Interviewer: How does a nanobody grip a surface where hydrophobic side chains lie among glutamates and a lysine? That is the problem at this site on the EIIB type-3 domain of the lactose-specific PTS EIICB component from Staphylococcus epidermidis.

The target is: QTNVLVLCAGGGTSGLLANALNKAAEEYEVPVKAAAGGYGAHMDIMKDYQLIILAPQVASNFEDIKQDTDRLGIKLAKTEGAQYIKLTRDGEAALEFVKQQFNN

The starting nanobody is: EVQLVESGGGLVQPGGSLRLSCAASGFNLSLSLMSWVRQAPGKGLEWVATIGFLDSDTDYVDSVKGRFTISRDNAKKSLYLQMNSLRAEDTAVYYCAKLRYTTGEIESRGQGTLVTVSS

Computed backbone of the complex, before any changes:
Amino acid sequence: QTNVLVLCAGGGTSGLLANALNKAAEEYEVPVKAAAGGYGAHMDIMKDYQLIILAPQVASNFEDIKQDTDRLGIKLAKTEGAQYIKLTRDGEAALEFVKQQFNN
Amino acid sequence: EVQLVESGGGLVQPGGSLRLSCAASGFNLSLSLMSWVRQAPGKGLEWVATIGFLDSDTDYVDSVKGRFTISRDNAKKSLYLQMNSLRAEDTAVYYCAKLRYTTGEIESRGQGTLVTVSS
Repeated sequence: QTNVLVLCAGGGTSGLLANALNKAAEEYEVPVKAAAGGYGAHMDIMKDYQLIILAPQVASNFEDIKQDTDRLGIKLAKTEGAQYIKLTRDGEAALEFVKQQFNN
Repeated sequence: EVQLVESGGGLVQPGGSLRLSCAASGFNLSLSLMSWVRQAPGKGLEWVATIGFLDSDTDYVDSVKGRFTISRDNAKKSLYLQMNSLRAEDTAVYYCAKLRYTTGEIESRGQGTLVTVSS
């Protein structure tokens, strides 16, 4: 199973993508499970995930968190506003986005 | 409609190589649990190889480990089985199969392609 953590600034926007991923995973029966969290609080739980996705509001923190994710072997991606909206509305595209982070 | 069409089978000498192809349509190959299974003459189906959600998530039956490689090219909508160091016991009809993630059961398979390994 591939565990994905979506991080936002605390306003709940990470829940949109996490919900879209979980709904698509159930529909397509793909072994992906997504959770939402706030940036900062992730330090306690990030080891439980294979991929962290930064929502647009926290994408500027990419370089700061990358040191920790590289050390722990966790994949890291950031998103931009229009891209994020598309992913929240198209579950197949969201699953493809997740997979692409492991093909680098 | 899910369609799977295998090709690339043929007659080959022991120690030889073949590459099987499977053209996939009607579903998203990239997101699917895919497998090669084979049926030797007079035998039941045997699982050979599986590729999961992540392309690196591959597994093989012990008798083919190190000799066979499953892969896919999502842009070409194709699944592959590279078969090296072939042996007589690899003689079988090989099927490309789409499996259900939750059960591992075959949802769809093609008509198969015959591989004969003989001197």

Designer: It has to cover the nonpolar atoms while leaving the charges paired or in water. The structures and outcomes here are all computed predictions, not measurements. Numbering runs sequentially along each chain, not by an antibody scheme.

Interviewer: Start with F53D in the binder's CDR2. What happens?

Designer: F53 lies against target V30, P31, V32 and K99, with a backbone hydrogen bond to K99. The swap ranks far worse, and no reliable pose emerges. Aspartate probably leaves that hydrophobic patch uncovered and brings a charge that is costly to bury.

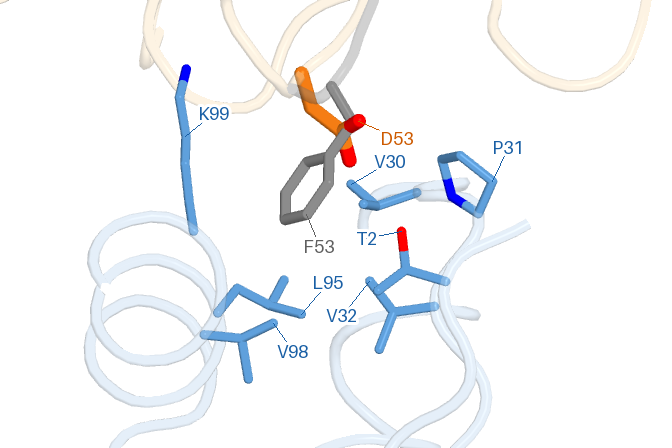
F53D, overlaid on the earlier pose near target V30, P31, V32 and K99, with the old side chain gray, the new orange and target residues blue. Only one of the repeated predictions is pictured each time, with dashes for its possible hydrogen bonds; some don't hold up in repeat predictions, and the text doesn't count them.

Interviewer: What about N28Y/S30D/Y101M?

Designer: In CDR1, N28 hydrogen-bonds to target E92 and E96, and S30 to E96 and K99. Y101 in CDR3 rests on target E29, V30 and P31. This step ranks far worse, leaving the binder's placement uncertain. Aspartate may be repelled by E96, though any of the swaps could contribute.

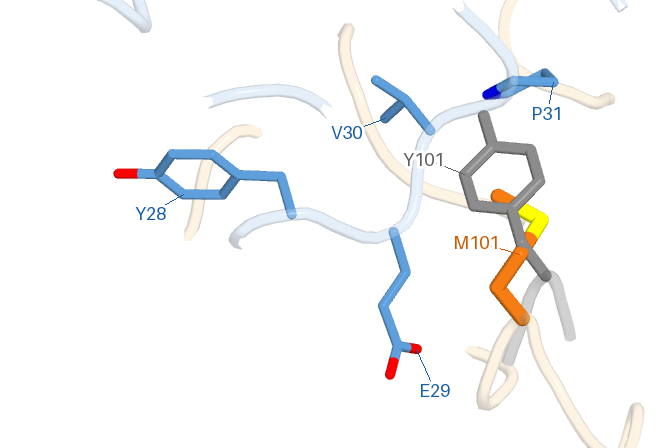
Y101M beside target Y28, E29, V30 and P31.

Interviewer: And N28K/D55Y/T102Y?

Designer: N28 bonds to those glutamates, D55 in CDR2 forms a salt bridge with target K99, and T102 in CDR3 grazes target E29. The variant ranks far worse, with no dependable pose. Lysine might suit the glutamates, but tyrosine cannot replace the salt bridge, which is one plausible cost.

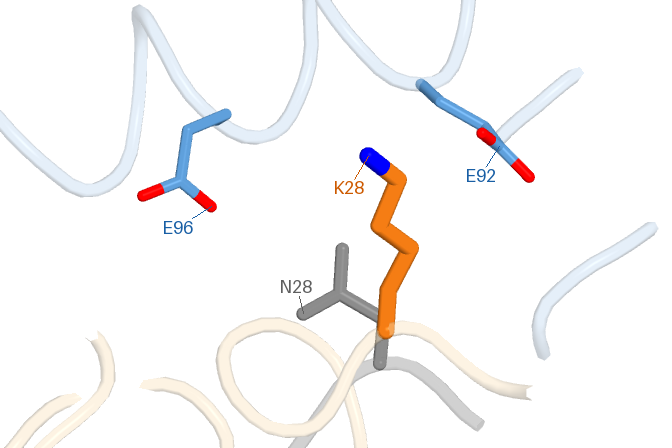
N28K near target E92 and E96.

Interviewer: How does N28S/T102K fare?

Designer: It changes the asparagine bonded to target E92 and E96 and the threonine skimming E29. It ranks about the same, so the starting sequence remains the working design. Serine only brushes the glutamates and lysine finds no lasting partner, suggesting that neither original contact is essential.

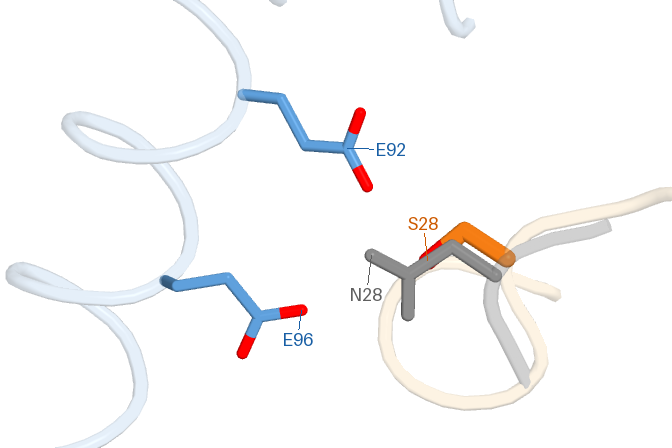
N28S with target E92 and E96.

Interviewer: What comes of L31F/F53L/Y101V?

Designer: L31 in CDR1 sits against target L95 and E96, while F53 and Y101 share the patch around target V30 and P31. Together the swaps rank far worse, and the pose becomes unreliable. All the replacements are hydrophobic, so size and shape probably matter too.

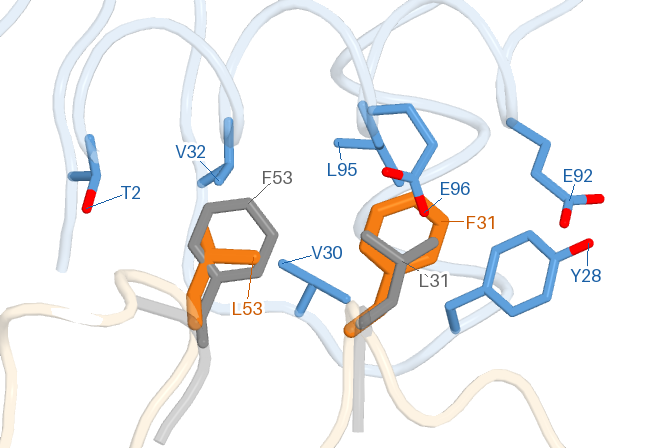
F53L and L31F among target Y28, V30, V32, L95 and E96.

Interviewer: And T102K alone?

Designer: T102 has only that glancing contact with target E29. The ranking is essentially unchanged, and the swap is not kept. Lysine makes no stable contact, so a nearby opposite charge apparently does not guarantee a salt bridge.

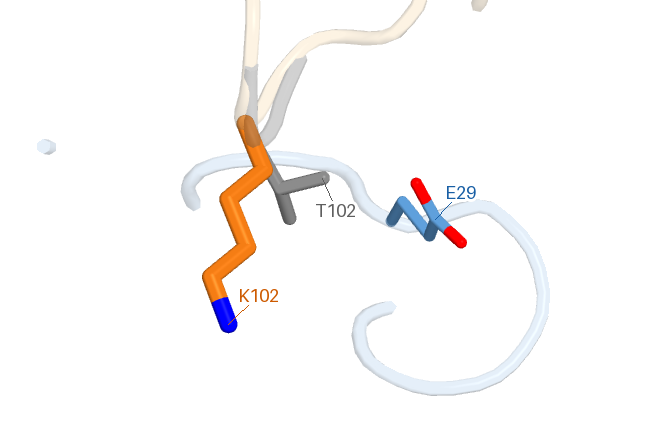
T102K near target E29.

Interviewer: What does L33T/E107R do?

Designer: Neither L33 in CDR1 nor E107 in CDR3 touches the target consistently. The pair ranks better and becomes the working design. R107 forms a salt bridge with target E29, while T33 stays out of contact. Replacing a negative charge with a long, positive side chain near E29 is a plausible reason, though the threonine could also help.

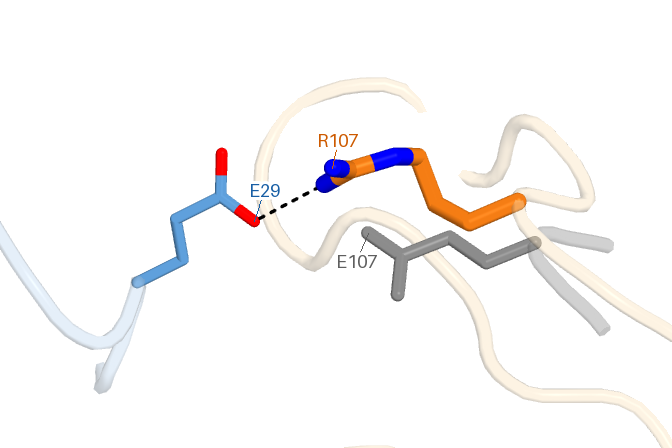
E107R beside target E29.

Interviewer: From there, what about F53D/D55R/R100Y?

Designer: F53 covers its patch, now including target V98, and D55 pairs with target K99. R100 in CDR3 lies against target E29 and forms a salt bridge with it. This ranks far worse, without a trustworthy pose. Losing the ring, facing K99 with a like charge and removing a partner for E29 could each hurt.

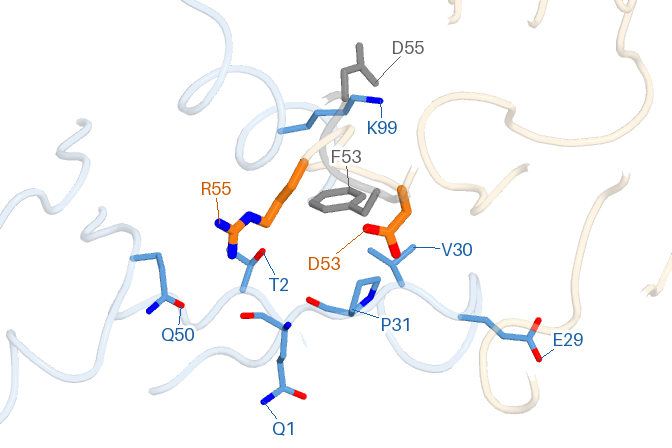
F53D and D55R, overlaid on the earlier pose, with target E29, V30, P31 and K99.

Interviewer: And S30R/F53R?

Designer: S30 hydrogen-bonds to target E96 and K99, and F53 covers the valines and proline nearby. With the arginines the design ranks far worse and has no convincing placement. They may crowd positive charge around K99, and arginine is probably a poor substitute for a ring on nonpolar surface.

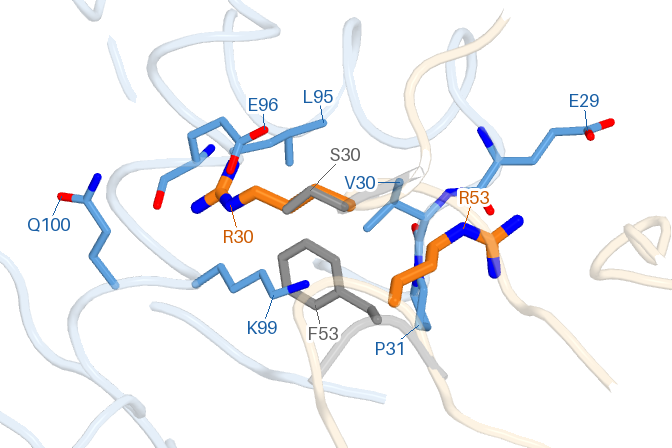
F53R and S30R, overlaid on the earlier pose, with target V30, P31, E96 and K99.

Interviewer: What does N28S do by itself?

Designer: It shortens the side chain that bonds to target E92 and E96. The result ranks about level with the working design, so N28 stays. Serine again scarcely reaches the glutamates. Those hydrogen bonds may add little because water can satisfy the same groups.

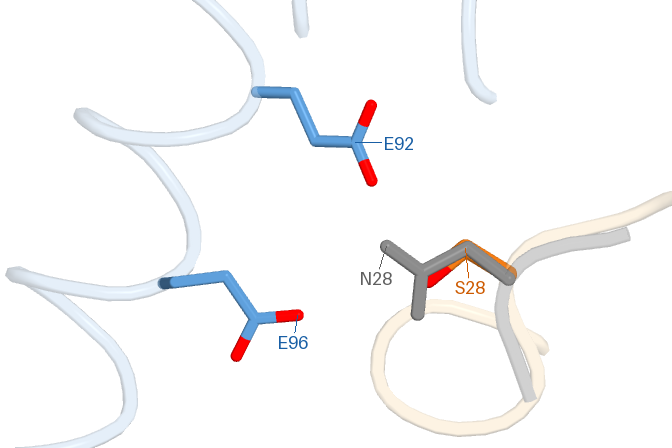
N28S next to target E92 and E96.

Interviewer: How about T58I/L99T/G104Y?

Designer: The binder's T58 in CDR2, and its L99 and G104 in CDR3, have no regular contact with the target. This step ranks better, and all three swaps carry forward. The new residues make no stable contacts either, while L31 loses a contact with target Y28 and R100 loses its salt bridge to E29. The contacts do not explain the gain.

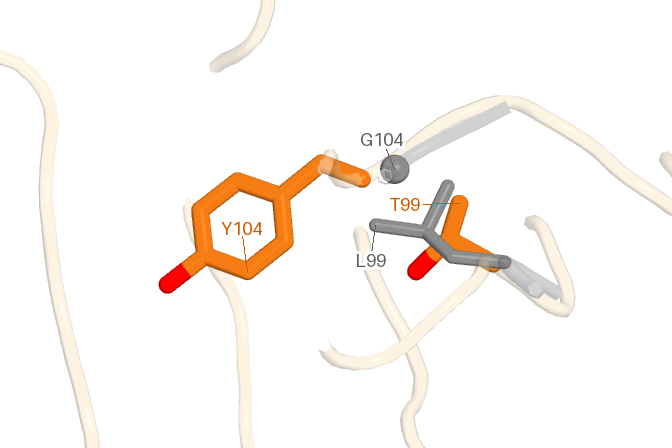
L99T and G104Y, with no target residue close enough to draw.

Interviewer: And R100H?

Designer: By now R100 has no lasting partner on the target. Histidine ranks better and joins the working design. It only grazes target E29, which explains little. Perhaps a compact, mostly neutral ring is easier to accommodate than an unpaired arginine.

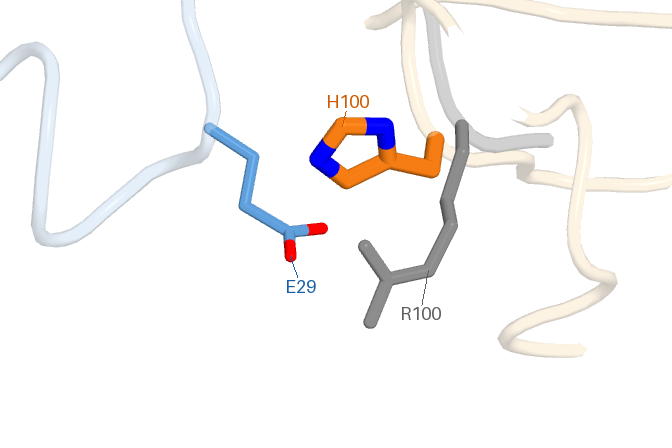
R100H near target E29.

Interviewer: What happens with L54I/D55G/Y101F?

Designer: L54 in CDR2 leans on target K99 and F102, D55 pairs with K99, and Y101 covers target E29, V30 and P31. The combination ranks far worse. F101 keeps the tyrosine's partners, but I54 touches only F102 and G55 makes no consistent contact. The lost salt bridge is a likely cause, although glycine may also loosen the loop and no swap is isolated.

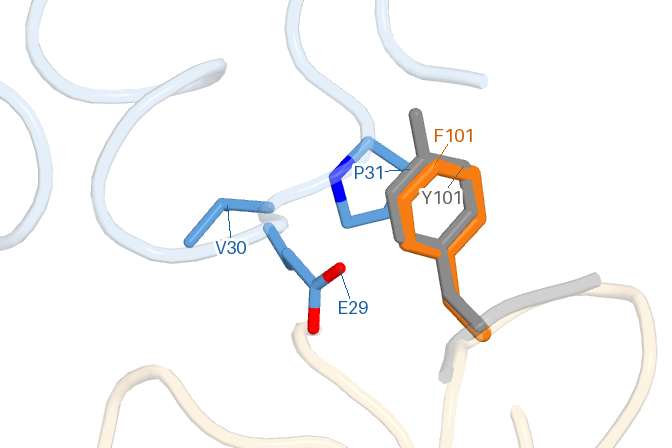
Y101F against target E29, V30 and P31.

Interviewer: And S30T/F53I?

Designer: S30 bonds to target E96 and K99, and F53 spans target V30, P31, V32, V98 and K99. This one ranks far worse, with no credible pose. Branched isoleucine probably cannot reproduce the ring's broad face, though threonine may share the blame.

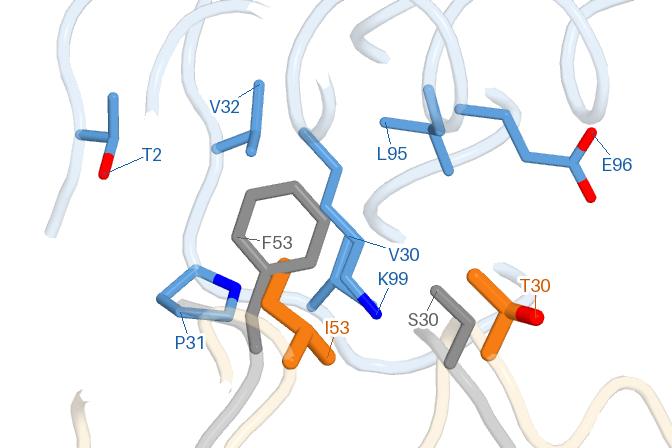
F53I and S30T among target V30, P31, V32, E96 and K99.

Interviewer: Where does S30T/L31I/R107A land?

Designer: Besides that serine, it changes L31, on target L95 and E96, and R107, paired with target E29. It ranks worse. T30 rests on K99 and keeps the backbone hydrogen bond, but loses the serine's other bonds. I31 adds target Y28 and V30, A107 loses the salt bridge, and L54 slips off K99. The extra packing seemingly cannot offset the lost polar contacts.

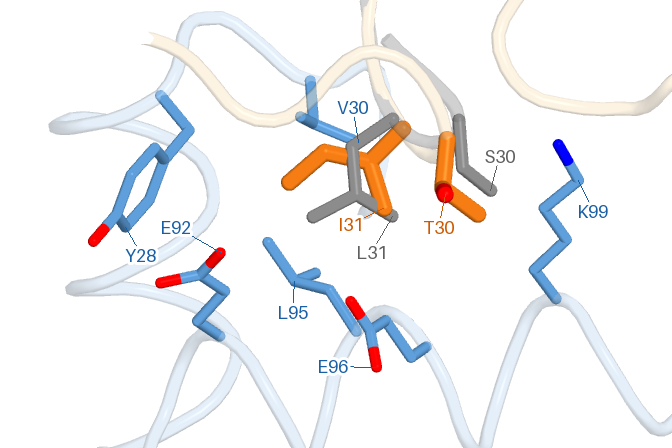
L31I and S30T with target Y28, V30, L95, E96 and K99.

Interviewer: What about N28Y/L54D/R107L?

Designer: N28 meets target E92 and E96, L54 touches target K99 and F102, and R107 pairs with E29. These swaps rank far worse, and the binder cannot be placed reliably. Charge against a phenyl ring, a missing salt bridge and added bulk by the glutamates are all possible causes.

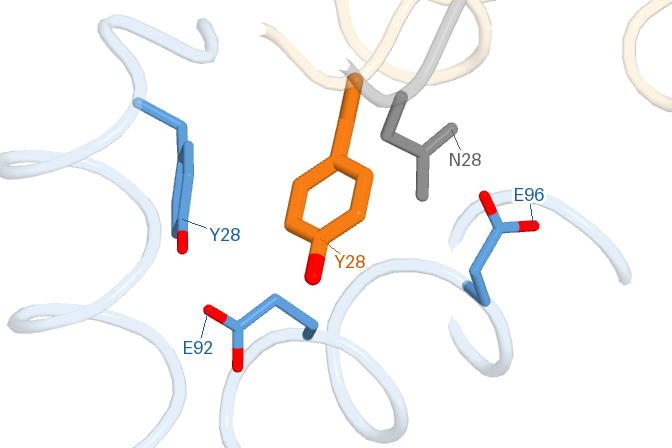
The binder's N28Y near target Y28, E92 and E96.

Interviewer: And S30Y?

Designer: S30 still hydrogen-bonds to target E96 and K99, with a backbone bond to K99 as well. Tyrosine ranks better and is kept. It preserves the backbone bond, lies against E96 and K99, and hydrogen-bonds to target N103, although L54 loses touch with K99. The ring probably covers the carbon stems of those charged side chains while reaching a partner too distant for serine.

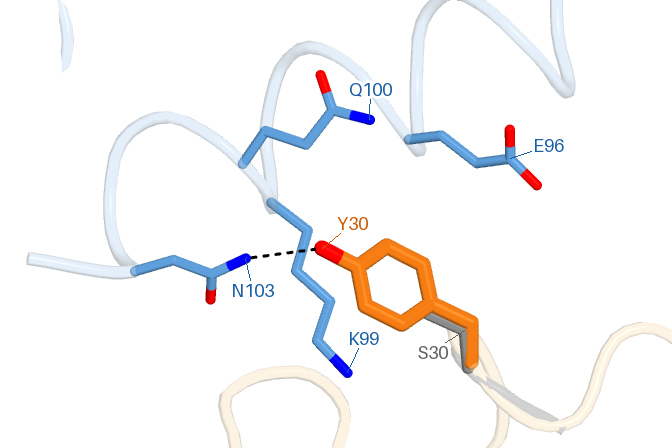
S30Y beside target E96, K99, Q100 and N103.

Interviewer: Which design ranks best overall?

Designer: The one carrying S30Y/L33T/T58I/L99T/R100H/G104Y/E107R. It ranks far better than the start, and its interface is predicted with confidence.

Its sequence is: EVQLVESGGGLVQPGGSLRLSCAASGFNLYLSTMSWVRQAPGKGLEWVATIGFLDSDIDYVDSVKGRFTISRDNAKKSLYLQMNSLRAEDTAVYYCAKTHYTTYEIRSRGQGTLVTVSS

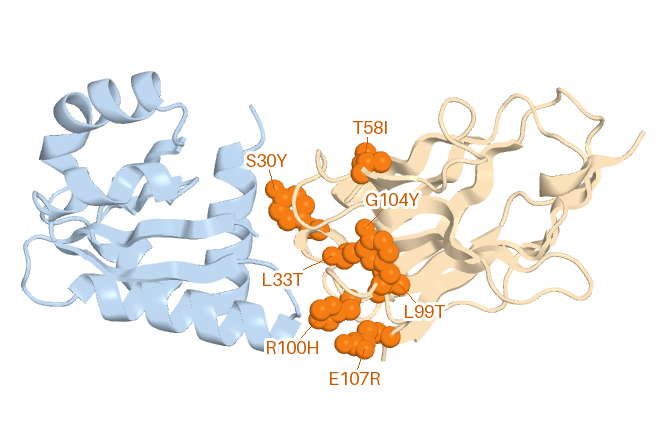
The final complex, with the target pale blue, the binder pale orange and side chains that differ from the start as orange spheres.

Interviewer: So what does this target want from a binder?

Designer: The predictions favor an aromatic center, with binder F53 on target V30, P31, V32 and V98, and Y101 alongside. Binder L31 and L54 extend the nonpolar contact to target L95 and F102. Every variant replacing F53 ranks far worse, though only aspartate appears as a lone swap.

Around that center, they favor complementary charges, with D55 facing target K99 and R107 facing target E29, although that evidence comes from combined swaps. At binder position 30 they prefer tyrosine, which both packs and hydrogen-bonds, and at 100 they prefer histidine to an unpaired arginine. Binder position 28 tolerates serine, and 102 tolerates lysine.

They argue against putting charge on the hydrophobic patch, trading its aromatic partners for aliphatic side chains, or giving up either salt bridge.